Biochemist: The target is a DUF4142 domain-containing protein, with this sequence: MGAPGNAFAQPSSAPGAADSSAAITKLNSEDRGFLTKAAESGYLEIAAGKLALEKSRDTQVKQFAQKVIDDHTALGRQLQHLAKQKGYETPTQPSLVQSARLKALELRGDGFDEAYVDEIAVAAHEDAIELFEEAAKRATDDDLKRFAADTLPMLKRHLDMGHALRKADKNTAK

The starting minibinder is: MSEEEKKYEELQKKFYKVLEELKKKLGKEKAAEVLLKAVEFYKKEGLSPEEFYKAFIKVVRSQ

Here is the predicted structure of the unmutated complex.
Amino acid sequence: MGAPGNAFAQPSSAPGAADSSAAITKLNSEDRGFLTKAAESGYLEIAAGKLALEKSRDTQVKQFAQKVIDDHTALGRQLQHLAKQKGYETPTQPSLVQSARLKALELRGDGFDEAYVDEIAVAAHEDAIELFEEAAKRATDDDLKRFAADTLPMLKRHLDMGHALRKADKNTAK
Amino acid sequence: MSEEEKKYEELQKKFYKVLEELKKKLGKEKAAEVLLKAVEFYKKEGLSPEEFYKAFIKVVRSQ
Repeated sequence: MGAPGNAFAQPSSAPGAADSSAAITKLNSEDRGFLTKAAESGYLEIAAGKLALEKSRDTQVKQFAQKVIDDHTALGRQLQHLAKQKGYETPTQPSLVQSARLKALELRGDGFDEAYVDEIAVAAHEDAIELFEEAAKRATDDDLKRFAADTLPMLKRHLDMGHALRKADKNTAK
Repeated sequence: MSEEEKKYEELQKKFYKVLEELKKKLGKEKAAEVLLKAVEFYKKEGLSPEEFYKAFIKVVRSQ
């Protein structure tokens, strides 16, 4: 109910190693790149979802946006916890180019819902699925591999919902 | 703050100024469309964020 138990705060043991050396990351550059890109992707989804809650006039888009915010917030906590256990610090915001993407969405008026669904519900989730599929297949660290594989069903459900939203928007557009 | 972070902040400030110029020329909707297309293009080409911002600024200033 409250904070997780002791499993999050400590290594299980430290025989033959100093605590400071156990905190140094042993991830290779591809595994570190996955964690960075996954964190940036999650913050993009959260920020874009918040824009949708503010700007959309479509109840189903807002419901999707809230689910995406909730799911990616929870995923981001898991990701950050995993990265910390590996001694790697992840970003806490979208990349610079993703921030420009968010600004473009923010500027949309009547076209906001279509752009949000196309760019975030579909395209960004396609990108995330590709990223997580690659990590599930090729990550060197077994915990990252498992994390990526376990996350894919959620990302795929989000993409299916995005496709459904895009189809519904076309059916109601004038 | 590192020199790299300061460099990115200054570039981002210039980017937002230039985006305002584009909005005044084309209006919000068209400016947003141009920016989204530029983001997709630089993503496909694998450009750095710095390369993206510099190229976008140059393109807008040539309009």

Structural biologist: All the structures and binding outcomes here are predictions from modeled target–binder complexes, not measurements.

Biochemist: What does Leu19→Lys/Phe52→Tyr do to the binder?

Structural biologist: Leu19, in helix 1, lies against target Lys103 and Leu107, while Phe52, in helix 3, meets target Val97 and Ala100. The mutant ranks far worse than the start and has no reliable placement on the target. Adding charge and polarity to hydrophobic contacts is probably costly, though either swap could be responsible.

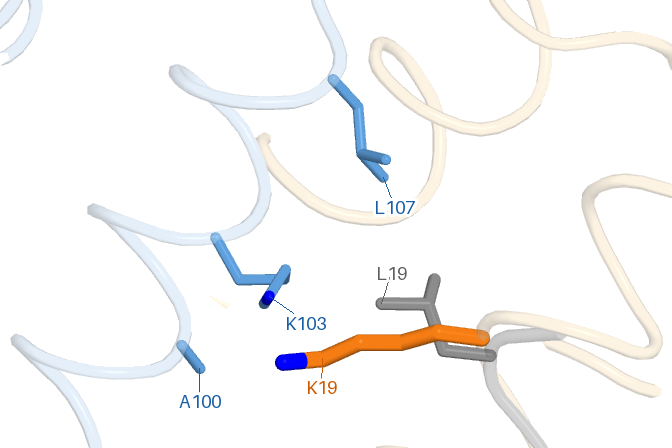
Leu19→Lys is overlaid on the earlier pose near target Ala100, Lys103 and Leu107, with the old side chain gray, the new one orange and target residues blue. These views use one predicted model apiece and draw its polar contacts as dashes; a bond that most other predictions lack is treated as absent in the text.

Biochemist: And Ala32→Tyr/Glu33→Arg, in helix 2?

Structural biologist: Ala32 nestles among target Ala104, Leu107 and Arg108, and Glu33 grazes that arginine. This scores below the start, and its position is uncertain. Tyrosine may be too bulky, or the new arginine may repel target Arg108.

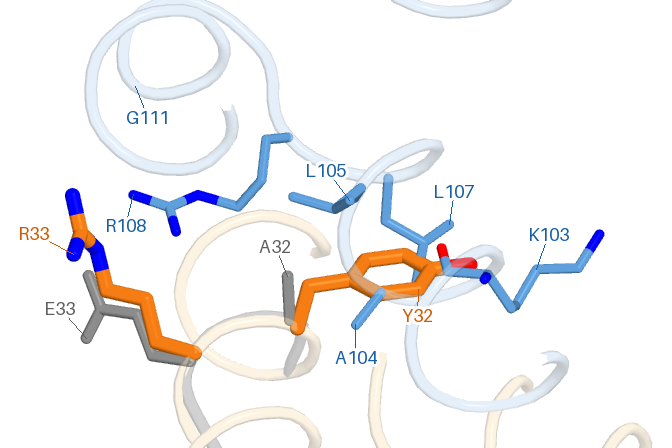
Ala32→Tyr/Glu33→Arg is overlaid on the earlier pose near target Ala104, Leu107 and Arg108.

Biochemist: What about Ala32→Ser/Val39→Ile?

Structural biologist: Ala32 occupies that same niche, and Val39, further along helix 2, touches target Val97 and Arg101. The mutant ranks far better than the start and becomes the best design so far. Ser32 keeps alanine's contacts and adds hydrogen bonds to target Arg108 and the backbone of Ala104, while Ile39 also reaches target Ala100. A small hydroxyl plausibly satisfies polar groups without crowding them, but this pair alone cannot assign the credit.

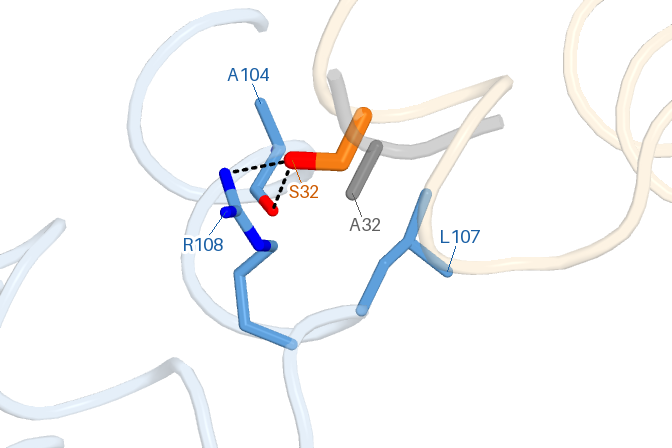
Ala32→Ser is shown with target Ala104, Leu107 and Arg108.

Biochemist: What happens with the reversal Ile39→Val alone?

Structural biologist: Ile39 contacts target Val97, Ala100 and Arg101. The mutant ranks about level with the best design so far, so isoleucine stays. Valine loses only the Ala100 contact, which seems to matter little. Since this mutant differs from the start only by Ser32, the serine appears to carry the earlier gain.

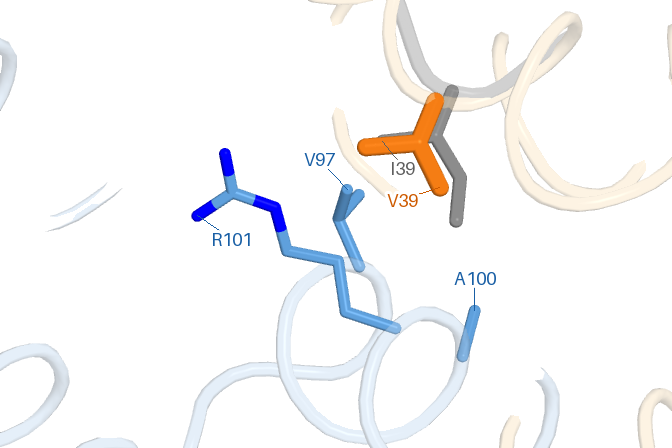
Ile39→Val is shown with target Val97, Ala100 and Arg101.

Biochemist: How does Ser32→His/Glu50→Met fare?

Structural biologist: Ser32 makes its hydrogen bonds, whereas Glu50, in helix 3, has no lasting contact with the target. This scores far below the best design so far, and no dependable complex emerges. I suspect the histidine ring cannot fit where serine does, although the swaps are not separated.

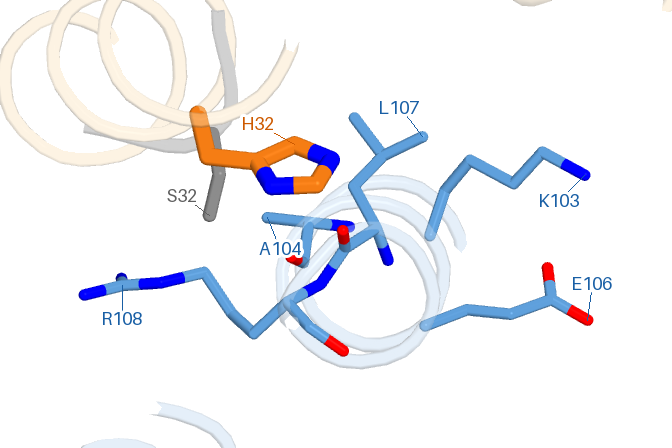
Ser32→His is overlaid on the earlier pose near target Ala104, Leu107 and Arg108.

Biochemist: And Tyr16→Ile/Ala31→Arg?

Structural biologist: Tyr16, in helix 1, rests against target Lys103, and Ala31, in helix 2, brushes target Leu107. The mutant ranks far worse than the best design so far. Its placement is too uncertain for contacts to explain why. A long, positive arginine might be unwelcome beside that leucine, or the branched isoleucine might fit poorly.

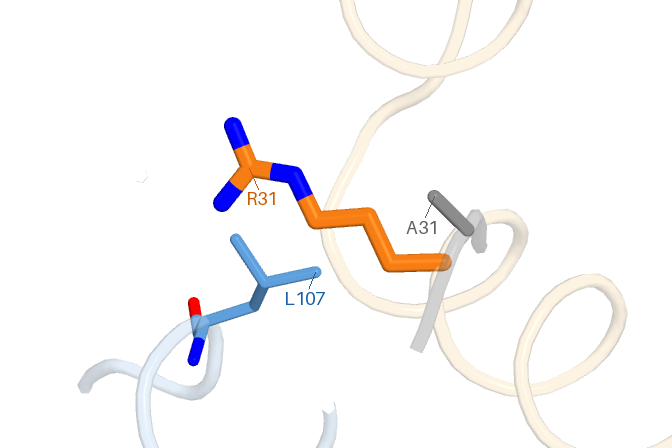
Ala31→Arg is overlaid on the earlier pose beside target Leu107.

Biochemist: What comes of Ser32→Arg/Leu35→Phe?

Structural biologist: Ser32 and Leu35, a helical turn apart, both touch target Ala104, and Leu35 also covers target Ala100. This scores far below the best design so far, with no trustworthy binding arrangement. Alanines let a neighboring helix approach closely, so either larger side chain could hold the proteins apart.

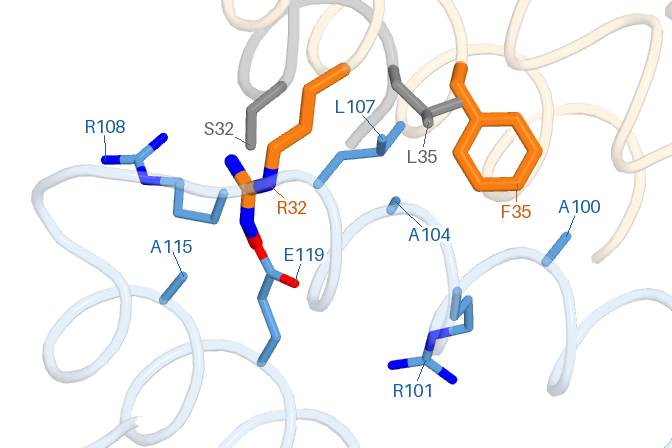
Ser32→Arg/Leu35→Phe is shown with target Ala100, Ala104, Leu107 and Arg108.

Biochemist: What about Tyr16→Leu/Ser32→Ala?

Structural biologist: Tyr16 meets target Lys103, and Ser32 hydrogen-bonds to target Ala104 and Arg108. The mutant ranks worse than the best design so far. Leu16 still reaches the lysine, but Ala32 loses the hydrogen bonds and touches only target Ala104 and Leu107. The missing hydroxyl is the likelier cause.

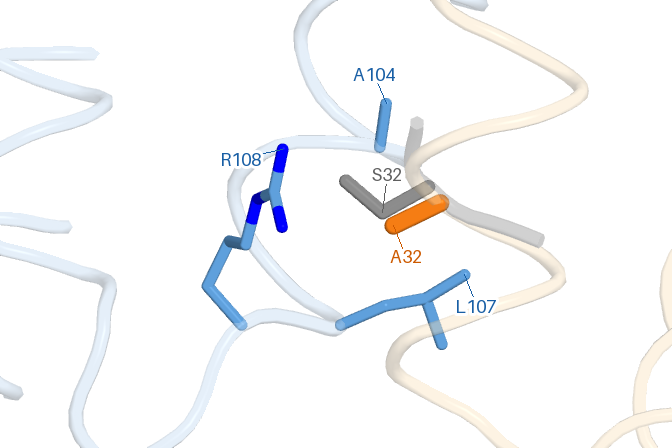
Ser32→Ala is shown with target Ala104, Leu107 and Arg108.

Biochemist: And Tyr8→Met/Ser32→Val?

Structural biologist: Tyr8, in helix 1, leans on target Leu96 and hydrogen-bonds to the backbone of target Pro94, while Ser32 fills its niche. This scores about the same as the best design so far and is not kept. Met8 only skims target Gln93, and Val32 retains just target Leu107.

The binder also shifts. Its Glu29 loses packing with target Arg108 and a hydrogen bond to Gly109, and its Leu36 leaves target Glu119. New hydrogen bonds from binder Glu5 to target Thr92 and binder Gln12 to target Ser99 may compensate, so valine need not equal serine in the original pose.

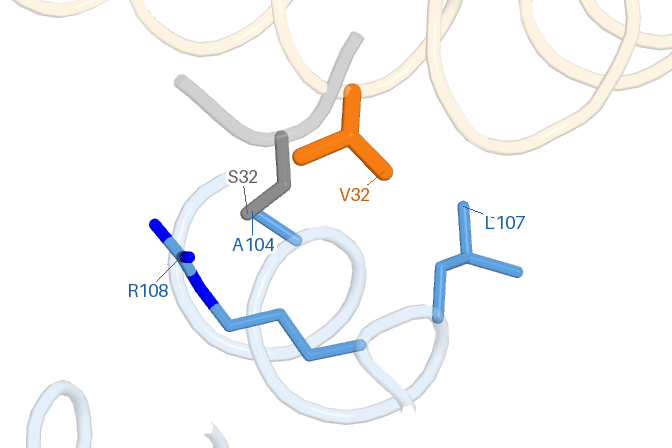
Ser32→Val is shown with target Ala104, Leu107 and Arg108.

Biochemist: How about Glu29→Phe/Leu36→Arg, both in helix 2?

Structural biologist: Glu29 forms a salt bridge with target Arg108 and a hydrogen bond to the backbone of Gly109. Leu36 lies against target Ala104 and Glu119. The mutant ranks far worse than the best design so far. Phe29 makes no stable contact, and Arg36 pairs with target Glu119 but sits near the positive Arg108. Binder Ser32 also loses its hydrogen bond to that arginine. Disrupting this polar network probably outweighs some new packing elsewhere.

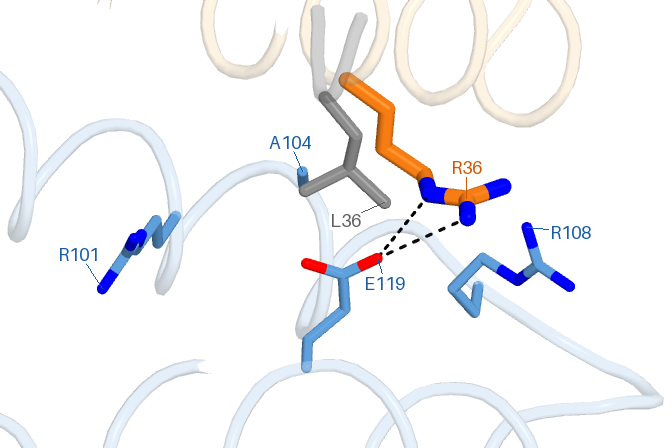
Leu36→Arg is shown with target Arg101, Ala104, Arg108 and Glu119.

Biochemist: What does Phe41→Arg/Lys43→Glu do?

Structural biologist: Both lie late in helix 2. Phe41 has no regular target partner, while Lys43 makes a salt bridge with target Asp127 near the like-charged target Arg101. The ranking is essentially unchanged, and the best design so far stands. Arg41 stays out of contact, and Glu43 pairs with target Arg101, apparently an even trade of salt bridges.

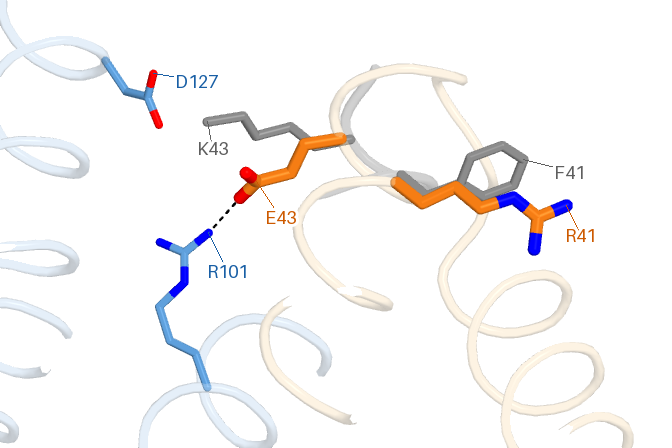
Phe41→Arg/Lys43→Glu is shown with target Arg101 and Asp127.

Biochemist: And Lys43→Asn by itself?

Structural biologist: Lys43 again has target Asp127 attracting it and Arg101 repelling it. The mutant scores on a par with the best design so far, so lysine remains. Asn43 engages neither, suggesting that the two effects roughly cancel or that both are weak.

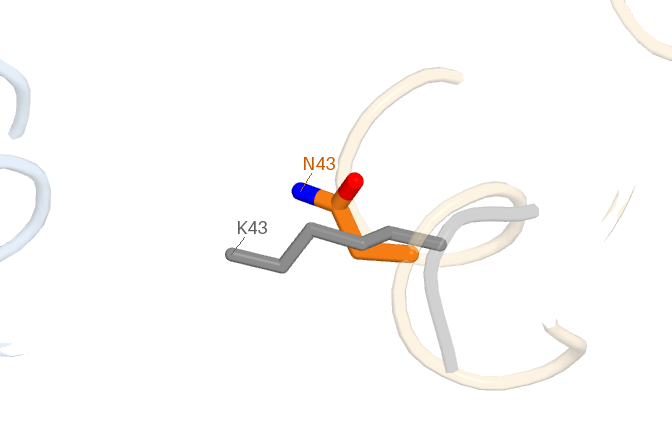
Lys43→Asn is shown with the old binder overlaid on the new pose and no target residue close enough to draw.

Biochemist: What about Leu19→Phe/Tyr53→Ile?

Structural biologist: Leu19 touches target Lys103 and Leu107. Tyr53, in helix 3, sits against target Leu96 and hydrogen-bonds to its backbone. This scores below the best design so far. Phe19 keeps leucine's partners, while Ile53 has no persistent contact. The larger ring at 19 may fit less well, or isoleucine may suit 53 poorly, but the contacts do not settle it.

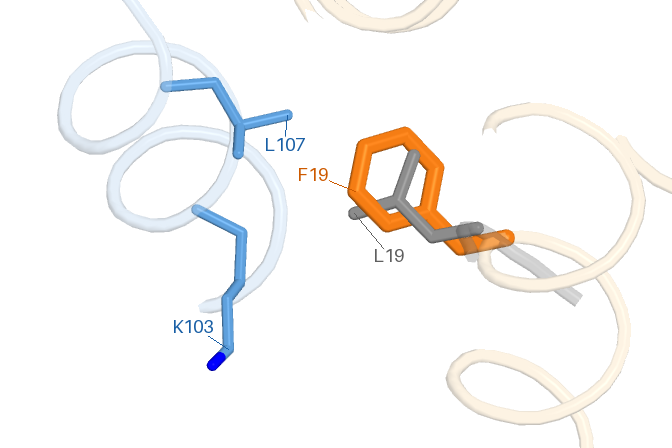
Leu19→Phe is shown with target Lys103 and Leu107.

Biochemist: How does Tyr16→Leu/Lys23→Glu compare?

Structural biologist: Along helix 1, Tyr16 contacts target Lys103 and Lys23 contacts target Leu107. The mutant roughly ties with the best design so far and is not carried forward. Leu16 preserves its contact, while Glu23 hardly reaches the target leucine. Leucine thus seems tolerated at 16, which supports blaming Ser32→Ala for the earlier drop when those swaps came together.

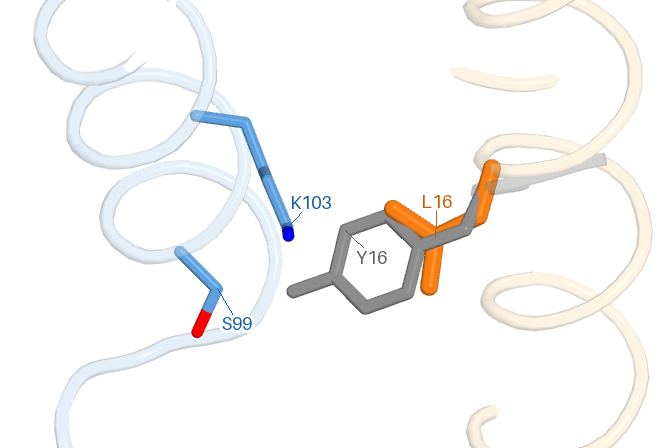
Tyr16→Leu is shown with target Ser99 and Lys103.

Biochemist: And Tyr53→Val?

Structural biologist: Tyr53 has its packing and backbone hydrogen bond with target Leu96. This mutant ranks better and becomes the best design so far. Val53 only grazes that leucine, so the contacts do not explain the gain. The tyrosine's hydrogen bond appears dispensable, making Phe19 the stronger suspect in Leu19→Phe/Tyr53→Ile.

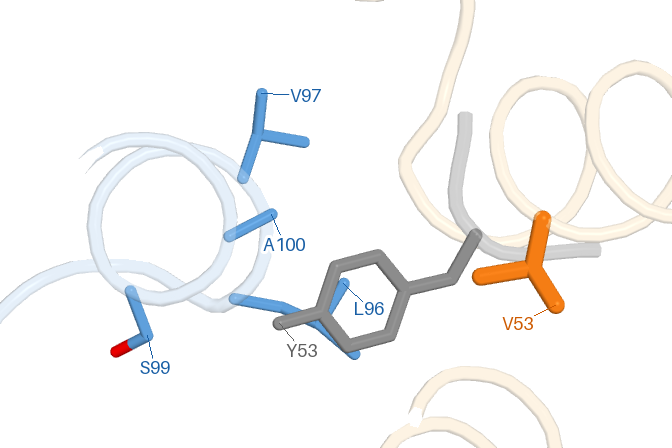
Tyr53→Val is shown with target Leu96, Val97, Ser99 and Ala100.

Biochemist: What happens with Val18→Ala/Tyr42→Ala?

Structural biologist: Val18, in helix 1, makes no consistent target contact, and Tyr42, in helix 2, touches target Val97. The mutant scores above the best design so far, and both swaps are kept. Neither alanine holds a target contact, but binder Lys43 now lies snugly against target Asp127. Less bulk may let the helices settle differently, though neither swap can be credited alone.

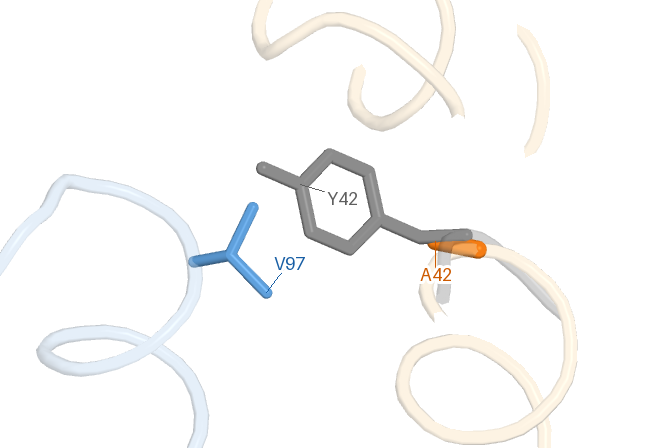
Tyr42→Ala is shown with target Val97.

Biochemist: Which design ranks best overall?

Structural biologist: The one carrying Val18→Ala/Ala32→Ser/Val39→Ile/Tyr42→Ala/Tyr53→Val. It ranks far better than the start and has a confidently predicted interface. Its sequence is: MSEEEKKYEELQKKFYKALEELKKKLGKEKASEVLLKAIEFAKKEGLSPEEFVKAFIKVVRSQ

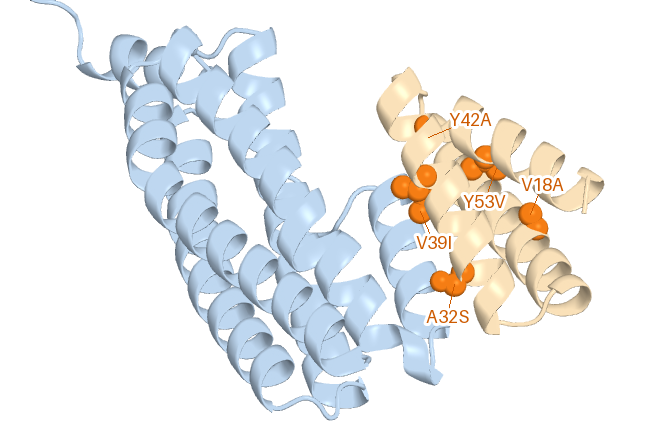
The whole final complex shows the target in pale blue and the binder in pale orange, with side chains that differ from the start as orange spheres.

Biochemist: So what does this target want from a binder?

Structural biologist: The predictions favor hydrophobic cover along the target's helical stretch from Leu96 to Leu107. Binder Tyr8, Leu11 and Phe52 meet target Leu96, while binder Phe15, Leu35, Leu36, Ile39 and Phe52 together cover target Val97, Ala100 and Ala104. Binder Tyr16 lies against target Lys103, and binder Lys23 and Lys28 against target Leu107. Valine serves about as well at 39, as leucine seems to at 16.

Beside that surface, they favor a polar anchor at target Arg108, with a glutamate at binder position 29 and, most clearly, a small, hydrogen-bonding serine at 32. Position 43 accepts either charge or none, valine is preferred to tyrosine at 53, and alanines at 18 and 42 are favored as a pair. On the evidence of combined swaps, the things to avoid are large side chains at 32, added bulk or positive charge around 19, 31, 35 and 36, and loss of the acid at 29.